# Changing an antibody interface against a bacterial NIPSNAP protein

The binder, an antibody Fv, covered a surface of a bacterial NIPSNAP domain-containing protein where helices lay beside β-strands. Charged side chains mingled there with aliphatic and aromatic ones.

Target sequence: MSEEANVIQELRIYRFHPGQKKTFLKEFRKARLFMKKYGVTFVAAWENPDRDDEFIWMRSFADAKAREKAIEAYYGSPEWQKIVGRIRPTIRRREVRVMKELKVPARG

Starting heavy and light chains: VH: EVQLQQSGAELVKPGASVKISCKASGYNFIDYLINWVKQSRGKSLEWIGYIDVLFVETNYNQRFKGKATLTVDKSSSTAYIQLNSLTSEDSAVYYCARQYWFDNYYLTYWGQGTSVTVSS VL: DIVMTQTTSSLSASLGDRVTISCRASQDIYNYINWYQQKPDGTVKLLLYYSWLLKSGVPSRFSGSGSGTDYSLTISNLEPEDIATYYCQQSYDYPLTFGGGTKLEIK

In silico complex, binder last:
Amino acid sequence: MSEEANVIQELRIYRFHPGQKKTFLKEFRKARLFMKKYGVTFVAAWENPDRDDEFIWMRSFADAKAREKAIEAYYGSPEWQKIVGRIRPTIRRREVRVMKELKVPARG
Amino acid sequence: EVQLQQSGAELVKPGASVKISCKASGYNFIDYLINWVKQSRGKSLEWIGYIDVLFVETNYNQRFKGKATLTVDKSSSTAYIQLNSLTSEDSAVYYCARQYWFDNYYLTYWGQGTSVTVSS
Amino acid sequence: DIVMTQTTSSLSASLGDRVTISCRASQDIYNYINWYQQKPDGTVKLLLYYSWLLKSGVPSRFSGSGSGTDYSLTISNLEPEDIATYYCQQSYDYPLTFGGGTKLEIK
Repeated sequence: MSEEANVIQELRIYRFHPGQKKTFLKEFRKARLFMKKYGVTFVAAWENPDRDDEFIWMRSFADAKAREKAIEAYYGSPEWQKIVGRIRPTIRRREVRVMKELKVPARG
Repeated sequence: EVQLQQSGAELVKPGASVKISCKASGYNFIDYLINWVKQSRGKSLEWIGYIDVLFVETNYNQRFKGKATLTVDKSSSTAYIQLNSLTSEDSAVYYCARQYWFDNYYLTYWGQGTSVTVSS
Repeated sequence: DIVMTQTTSSLSASLGDRVTISCRASQDIYNYINWYQQKPDGTVKLLLYYSWLLKSGVPSRFSGSGSGTDYSLTISNLEPEDIATYYCQQSYDYPLTFGGGTKLEIK
């Protein structure tokens, strides 16, 4: 089987407590700065134009083993510890979809 | 290496209380939740609740409100469950288990379990 | 509360067999299901999470599948160390709930 079949991608959807999106984004920009250092690949982020309390983003990992190692390293990091107390309280609910890439060819 | 080390077996009388410890090592204790799970003899696993170590906030299964109290001591990286007003129905093995806060609610590492026997 | 049902409470199989353990949820749980192995000595280990993601260190003969309300754990090429009780657990909503367990025995 190809190495590419093991790539783990996560769609993450956060809903905030009222008025907390700006605080979250401020801390998330800091959080993003050290993702690569600890093996977390940031893919993209979006907002929902119809909701002021939602944030959607994706991250990826080479495989499930890399994901476990990266998560332990990232959330155990000194950098994370400096922001965790401000970023976690902003989030009321989170949803995670763990995904594998599906190739959809443009031509038949 | 992530480890959750629980205190030893307890033999107690009805009406008493017991406090079980769960000492964490090998990770940053405050970044995770500690869950507690009950298993009565020959029966399934029942989720008791969790404690968010960072904020010292609890979420209890309604079935265990008033029975169980979850606490933490951050300085010793230790979580506790206290069980009150014990009856024979509380005889079980009690597990602590770690959960990532930012991930799906799965219990990655478990303690070895603590047997509680309530005898008349 | 979301009820998790494992209708098979015990199951006998031979070494080398392929075994499938089923779990049904009382509502759609969107692949938020985890599987645990409890050895006879009481030790509990996470095997699979999010239906099909294998925990590091778990042999590849363990796999998971399903969708909606119906999920399964498959053990291929059964080995003696696989003697255990297997529990499913939904992680979609609180309270977290477990199936009743399926005890696997070797003939």

Residues are numbered sequentially along each chain, not by an antibody convention. All structures and binding changes came from a prediction model's assessment of each interface, not from measurement. Each step altered the best design so far, called the parent, and was compared with it.

## Step 1. Light K55R and light Y92R

Together, light K55R and Y92R were a likely improvement, and both were carried forward. In CDR-L2, light K55 had rested against target E68 and formed a salt bridge with it, and the arginine kept that bridge. In CDR-L3, light Y92 had lacked a steady partner, whereas its replacement paired with target E95, albeit near the like charge of target R97. The new ion pair offered a plausible explanation, but neither change was tested alone.

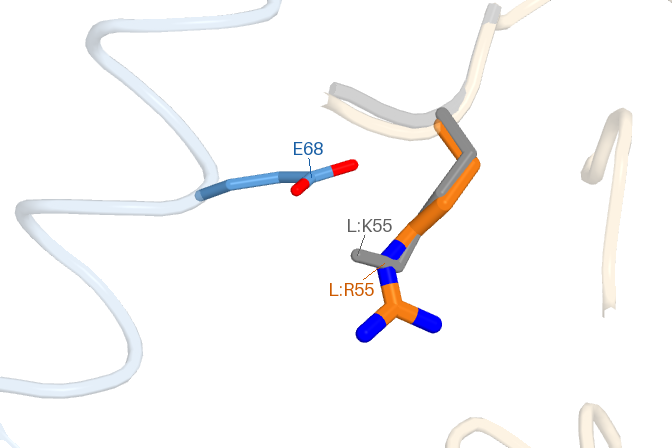
Light K55R beside target E68, with the old side chain in gray, the new one in orange and the target's residues in blue. Dashes in these pictures mark polar contacts in a single prediction; a bond that most other predictions lack is treated as absent in the text.

## Step 2. Heavy D103G

In predicted binding, the heavy D103G variant was severely impaired, and it was discarded. Heavy D103, in CDR-H3, had formed a salt bridge with target R67, despite lying near the acidic target E10. With glycine, the model could not place the binder reliably. Losing the carboxylate probably removed an anchor, and glycine may also have made the loop more flexible.

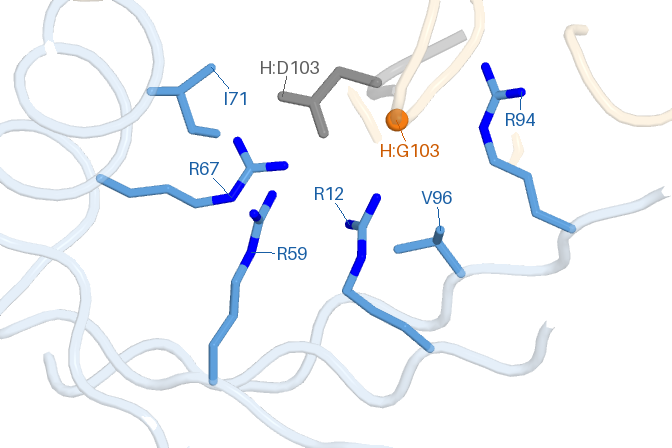
Heavy D103G among target R12, R59, R67, I71, R94 and V96.

## Step 3. Light D93Q

With light D93Q, the complex was expected to be about as stable as before, so the parent stayed. The CDR-L3 aspartate had paired with target R93, while the neutral glutamine found no lasting partner. The neighboring bridge from light R92 to target E95 also disappeared. That both could go at little cost suggested that these CDR-L3 ion pairs contributed little, and cautioned against crediting step 1 to Y92R.

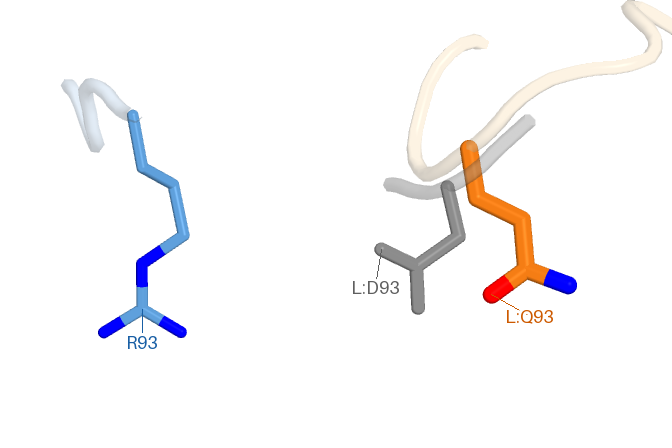
Light D93Q beside target R93.

## Step 4. Light L53F

Introduced into this binder, light L53F was a major setback for predicted binding and was dropped. The CDR-L2 leucine had nestled against target I8 and V98, both on strands. Phenylalanine left the binding arrangement uncertain. Since both side chains are hydrophobic, shape was the likelier problem: a larger, rigid ring may not have fitted where the branched leucine did.

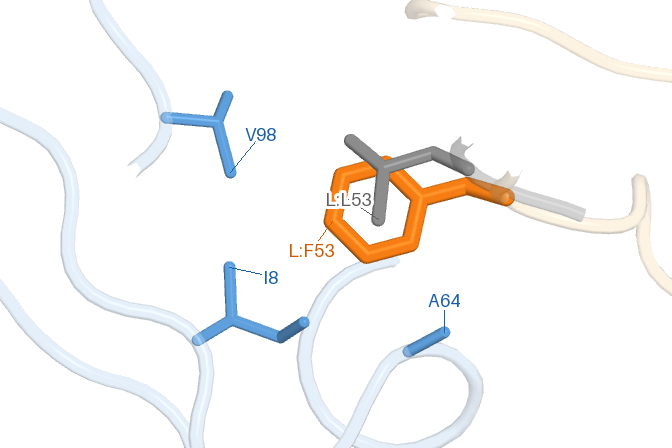
Light L53F with target I8, A64 and V98.

## Step 5. Heavy F102E and light R92W

Engineered into the parent, heavy F102E and light R92W loosened modelled binding, and neither was kept. Heavy F102, in CDR-H3, had sat among target Y14, Y75, W80, R88 and I91. Glutamate preserved the backbone hydrogen bond to target R12, formed salt bridges with target R12 and R59, and hydrogen-bonded to target Y75, but gave up most of the ring's packing. Meanwhile, light W92 only grazed target R97, the bridge to target E95 was gone, and light Y32 no longer leaned on target V96.

The new polar contacts may not have repaid the cost of putting a charge in an aromatic pocket, although the two changes could not be separated.

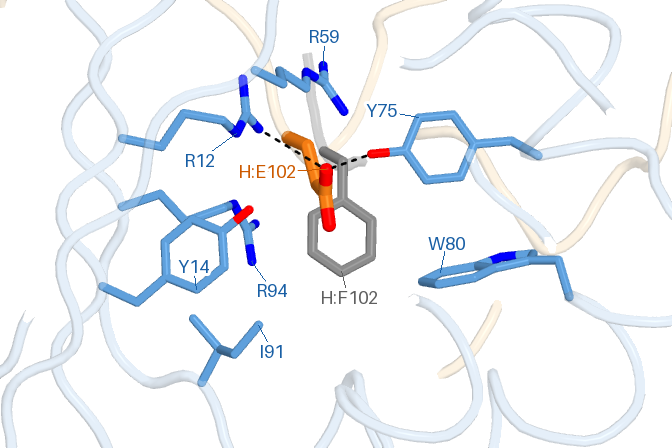
Heavy F102E among target R12, Y14, R59, Y75, W80, I91 and R94.

## Step 6. Heavy Y100L

Predicted affinity went up with heavy Y100L, and this variant became the parent. The CDR-H3 tyrosine had lain against target I71, whereas leucine met target Y75, one turn along the helix. The smaller, wholly nonpolar side chain perhaps fitted that helical face more comfortably, though the exchange of partners did not by itself explain the gain.

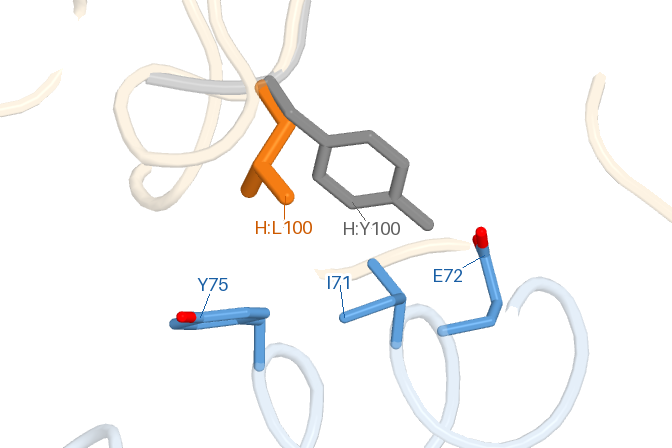
Heavy Y100L with target I71, E72 and Y75.

## Step 7. Heavy D103G in the new parent

Heavy D103G, now combined with heavy L100, was likely a large setback and was again rejected. The aspartate had still been paired with target R67, and without it the model again found no dependable placement. The apparent need for this residue had therefore survived the change nearby in the loop.

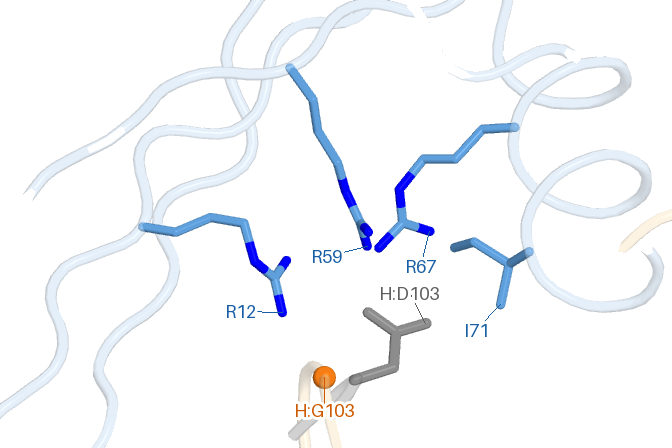
Heavy D103G with target R12, R59, R67 and I71.

## Step 8. Heavy F102R

As for binding, the heavy F102R variant was computed to be greatly impaired, and the parent stood. Arginine held no persistent contact, losing both the backbone hydrogen bond to target R12 and the packing against target Y75, W80, R88 and I91. Elsewhere, heavy N28 settled against target Q81 and heavy L54 left target V84.

A pocket lined with nonpolar groups and flanked by arginines was presumably a poor home for a positive charge. Unlike step 5, this step isolated the position, and both results were consistent with a preference for the uncharged ring.

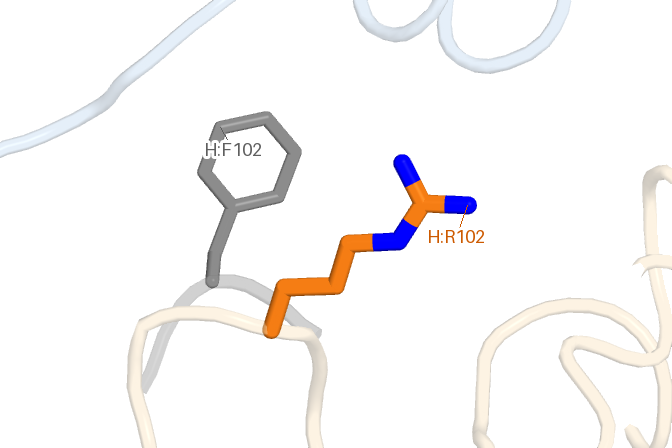
Heavy F102R, with the old binder superimposed on the new pose.

## Step 9. Light W52E

With light W52E, the complex was predicted to be far less stable, and the change was abandoned. The CDR-L2 tryptophan had covered target I8, V98 and K100. Glutamate might in principle have paired with that lysine, but no credible binding arrangement emerged. The indole's broad nonpolar face probably mattered more than any available charge pairing.

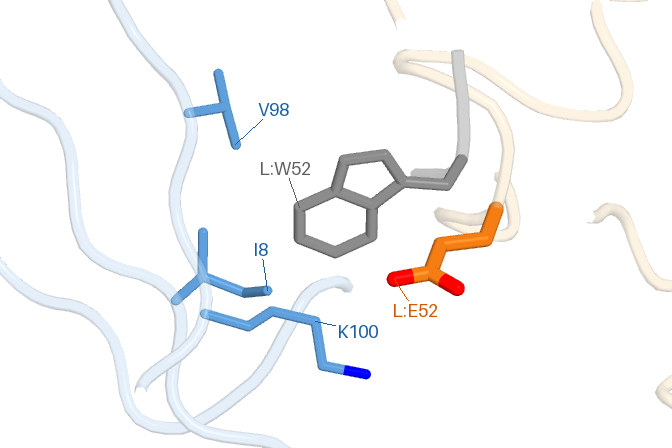
Light W52E with target I8, V98 and K100.

## Step 10. Heavy D31E and heavy D103S

Introduced together, heavy D31E and D103S were a severe setback for modelled binding, and both were discarded. Heavy D31, in CDR-H1, had only brushed target Y75, G76, W80 and V84, while heavy D103 had supplied the bridge to target R67. The variant could not be positioned with confidence. Given the glycine results, losing the charge at heavy position 103 was the leading suspect, but the longer acid at heavy position 31 could also have contributed.

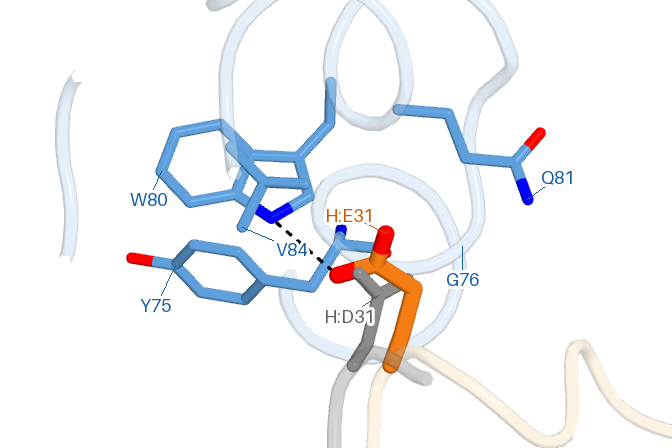
Heavy D31E near target Y75, G76, W80, Q81 and V84.

## Step 11. Heavy N104D

Engineered into the parent, heavy N104D tightened predicted binding and was retained. The CDR-H3 asparagine had rested against target V96, and the aspartate formed a salt bridge with target R94. Because the two side chains are nearly the same size, the gain probably came from adding a complementary charge without demanding more room.

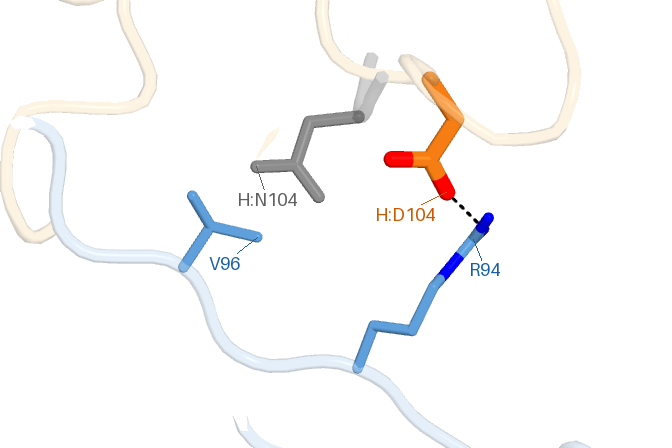
Heavy N104D with target R94 and V96.

## Step 12. Heavy N28F

Predicted affinity stayed about the same with heavy N28F, which was not adopted. The CDR-H1 asparagine had hydrogen-bonded to target Q81 and the backbone of target G76, whereas phenylalanine simply lay against that glutamine. Heavy D31 gained a hydrogen bond to target W80, but light Y49 lost its bond to target R67 and light Y50 drew away from target R97. The gains and losses appeared to cancel.

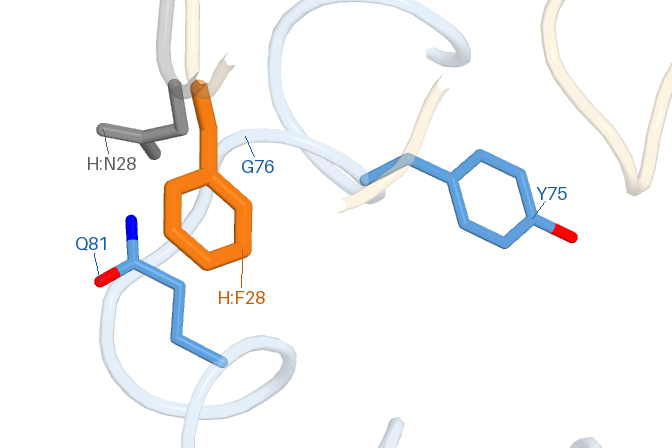
Heavy N28F with target Y75, G76 and Q81.

## Step 13. Heavy D31G

Heavy D31G was a likely improvement and passed into the next parent. The aspartate had skimmed target Y75, G76, W80, Q81 and V84. Glycine made no steady contact, and the hydrogen bond from light Y49 to target R67 was lost, so the contacts did not explain the gain. One possibility was that an acid beside this uncharged patch had shed water without gaining a charged partner, a cost that glycine avoided.

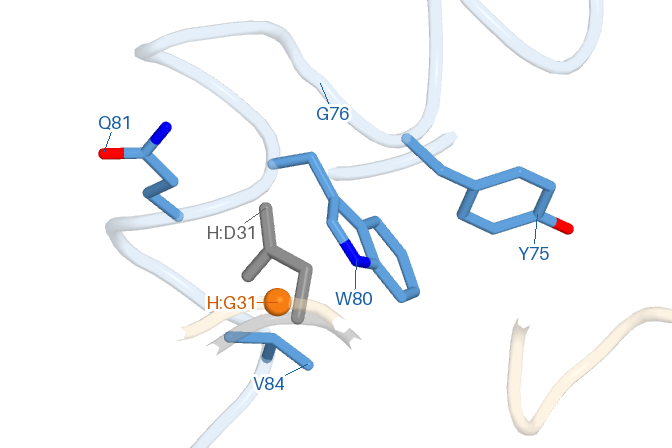
Heavy D31G near target Y75, G76, W80, Q81 and V84.

## Step 14. Heavy L33E

In computed binding, the heavy L33E variant was impaired, and it was set aside. The CDR-H1 leucine had made only glancing contact with target R88, and glutamate turned this into a salt bridge. However, heavy F102 lost contact with target Y14, while heavy D103 moved against target I71 and close to the like charge of target E10. The new bridge may have disturbed CDR-H3, and it may have added little because heavy D52 had paired with the same arginine from the start.

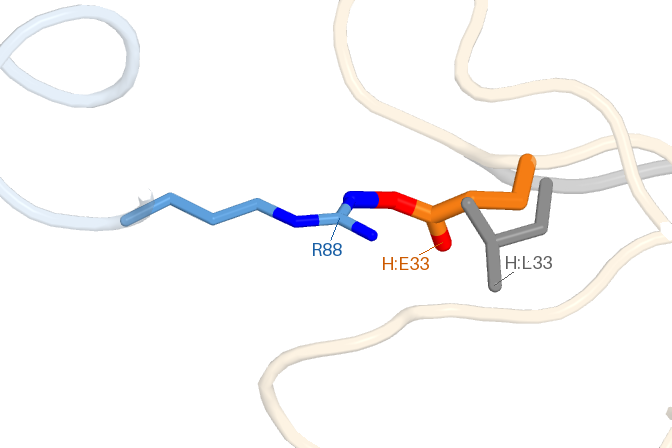
Heavy L33E beside target R88.

## Step 15. Heavy N28W

With heavy N28W, the complex was expected to be more stable, and the change was kept. Asparagine had touched and hydrogen-bonded to target Q81. Tryptophan gave up the bond but spread across both target Q81 and V84. This extra reach may explain why it helped where phenylalanine had not, although the parent had also acquired heavy G31 since that comparison.

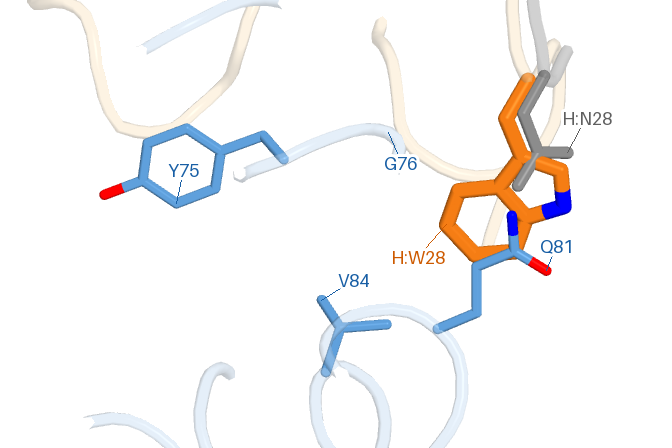
Heavy N28W with target Y75, G76, Q81 and V84.

## The final design

The best design came from step 15 and carried heavy N28W, D31G, Y100L and N104D with light K55R and Y92R. Its predicted binding was far better than that of the starting antibody, and its interface was modelled with confidence.

Final heavy and light chains: VH: EVQLQQSGAELVKPGASVKISCKASGYWFIGYLINWVKQSRGKSLEWIGYIDVLFVETNYNQRFKGKATLTVDKSSSTAYIQLNSLTSEDSAVYYCARQLWFDDYYLTYWGQGTSVTVSS VL: DIVMTQTTSSLSASLGDRVTISCRASQDIYNYINWYQQKPDGTVKLLLYYSWLLRSGVPSRFSGSGSGTDYSLTISNLEPEDIATYYCQQSRDYPLTFGGGTKLEIK

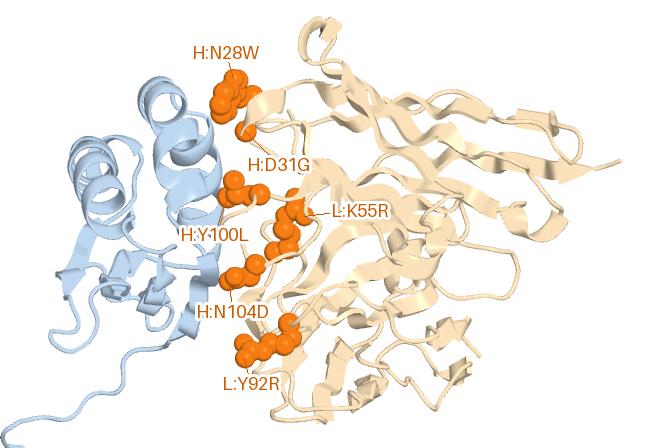
The whole final complex, with the target in pale blue, the binder in pale orange and the side chains that differ from the start as orange spheres.

## What the target asked of a binder

The predictions favored well-fitted hydrophobic side chains at two sites: heavy F102 in the pocket formed by target Y75, W80, R88 and I91, and light W52 and L53 over target I8 and V98. On the helical surface, they preferred leucine at heavy position 100 against target Y75, and tryptophan at heavy position 28 across target Q81 and V84.

They also favored aspartates at heavy positions 103 and 104, facing target R67 and R94. Heavy D52 and R98 paired with target R88 and E72, and heavy W101 lay against target R88, I91 and R94, but none was varied. A basic residue at light position 55 paired with target E68 in both forms tried, whereas the CDR-L3 salt bridges seemed dispensable.

The predictions argued against putting a charge at heavy position 102, removing the one at heavy 103, placing acids at heavy 31 or 33 or light 52, and enlarging light 53 to phenylalanine. A new salt bridge appeared most useful when it needed no extra room and left the hydrophobic core of the interface undisturbed.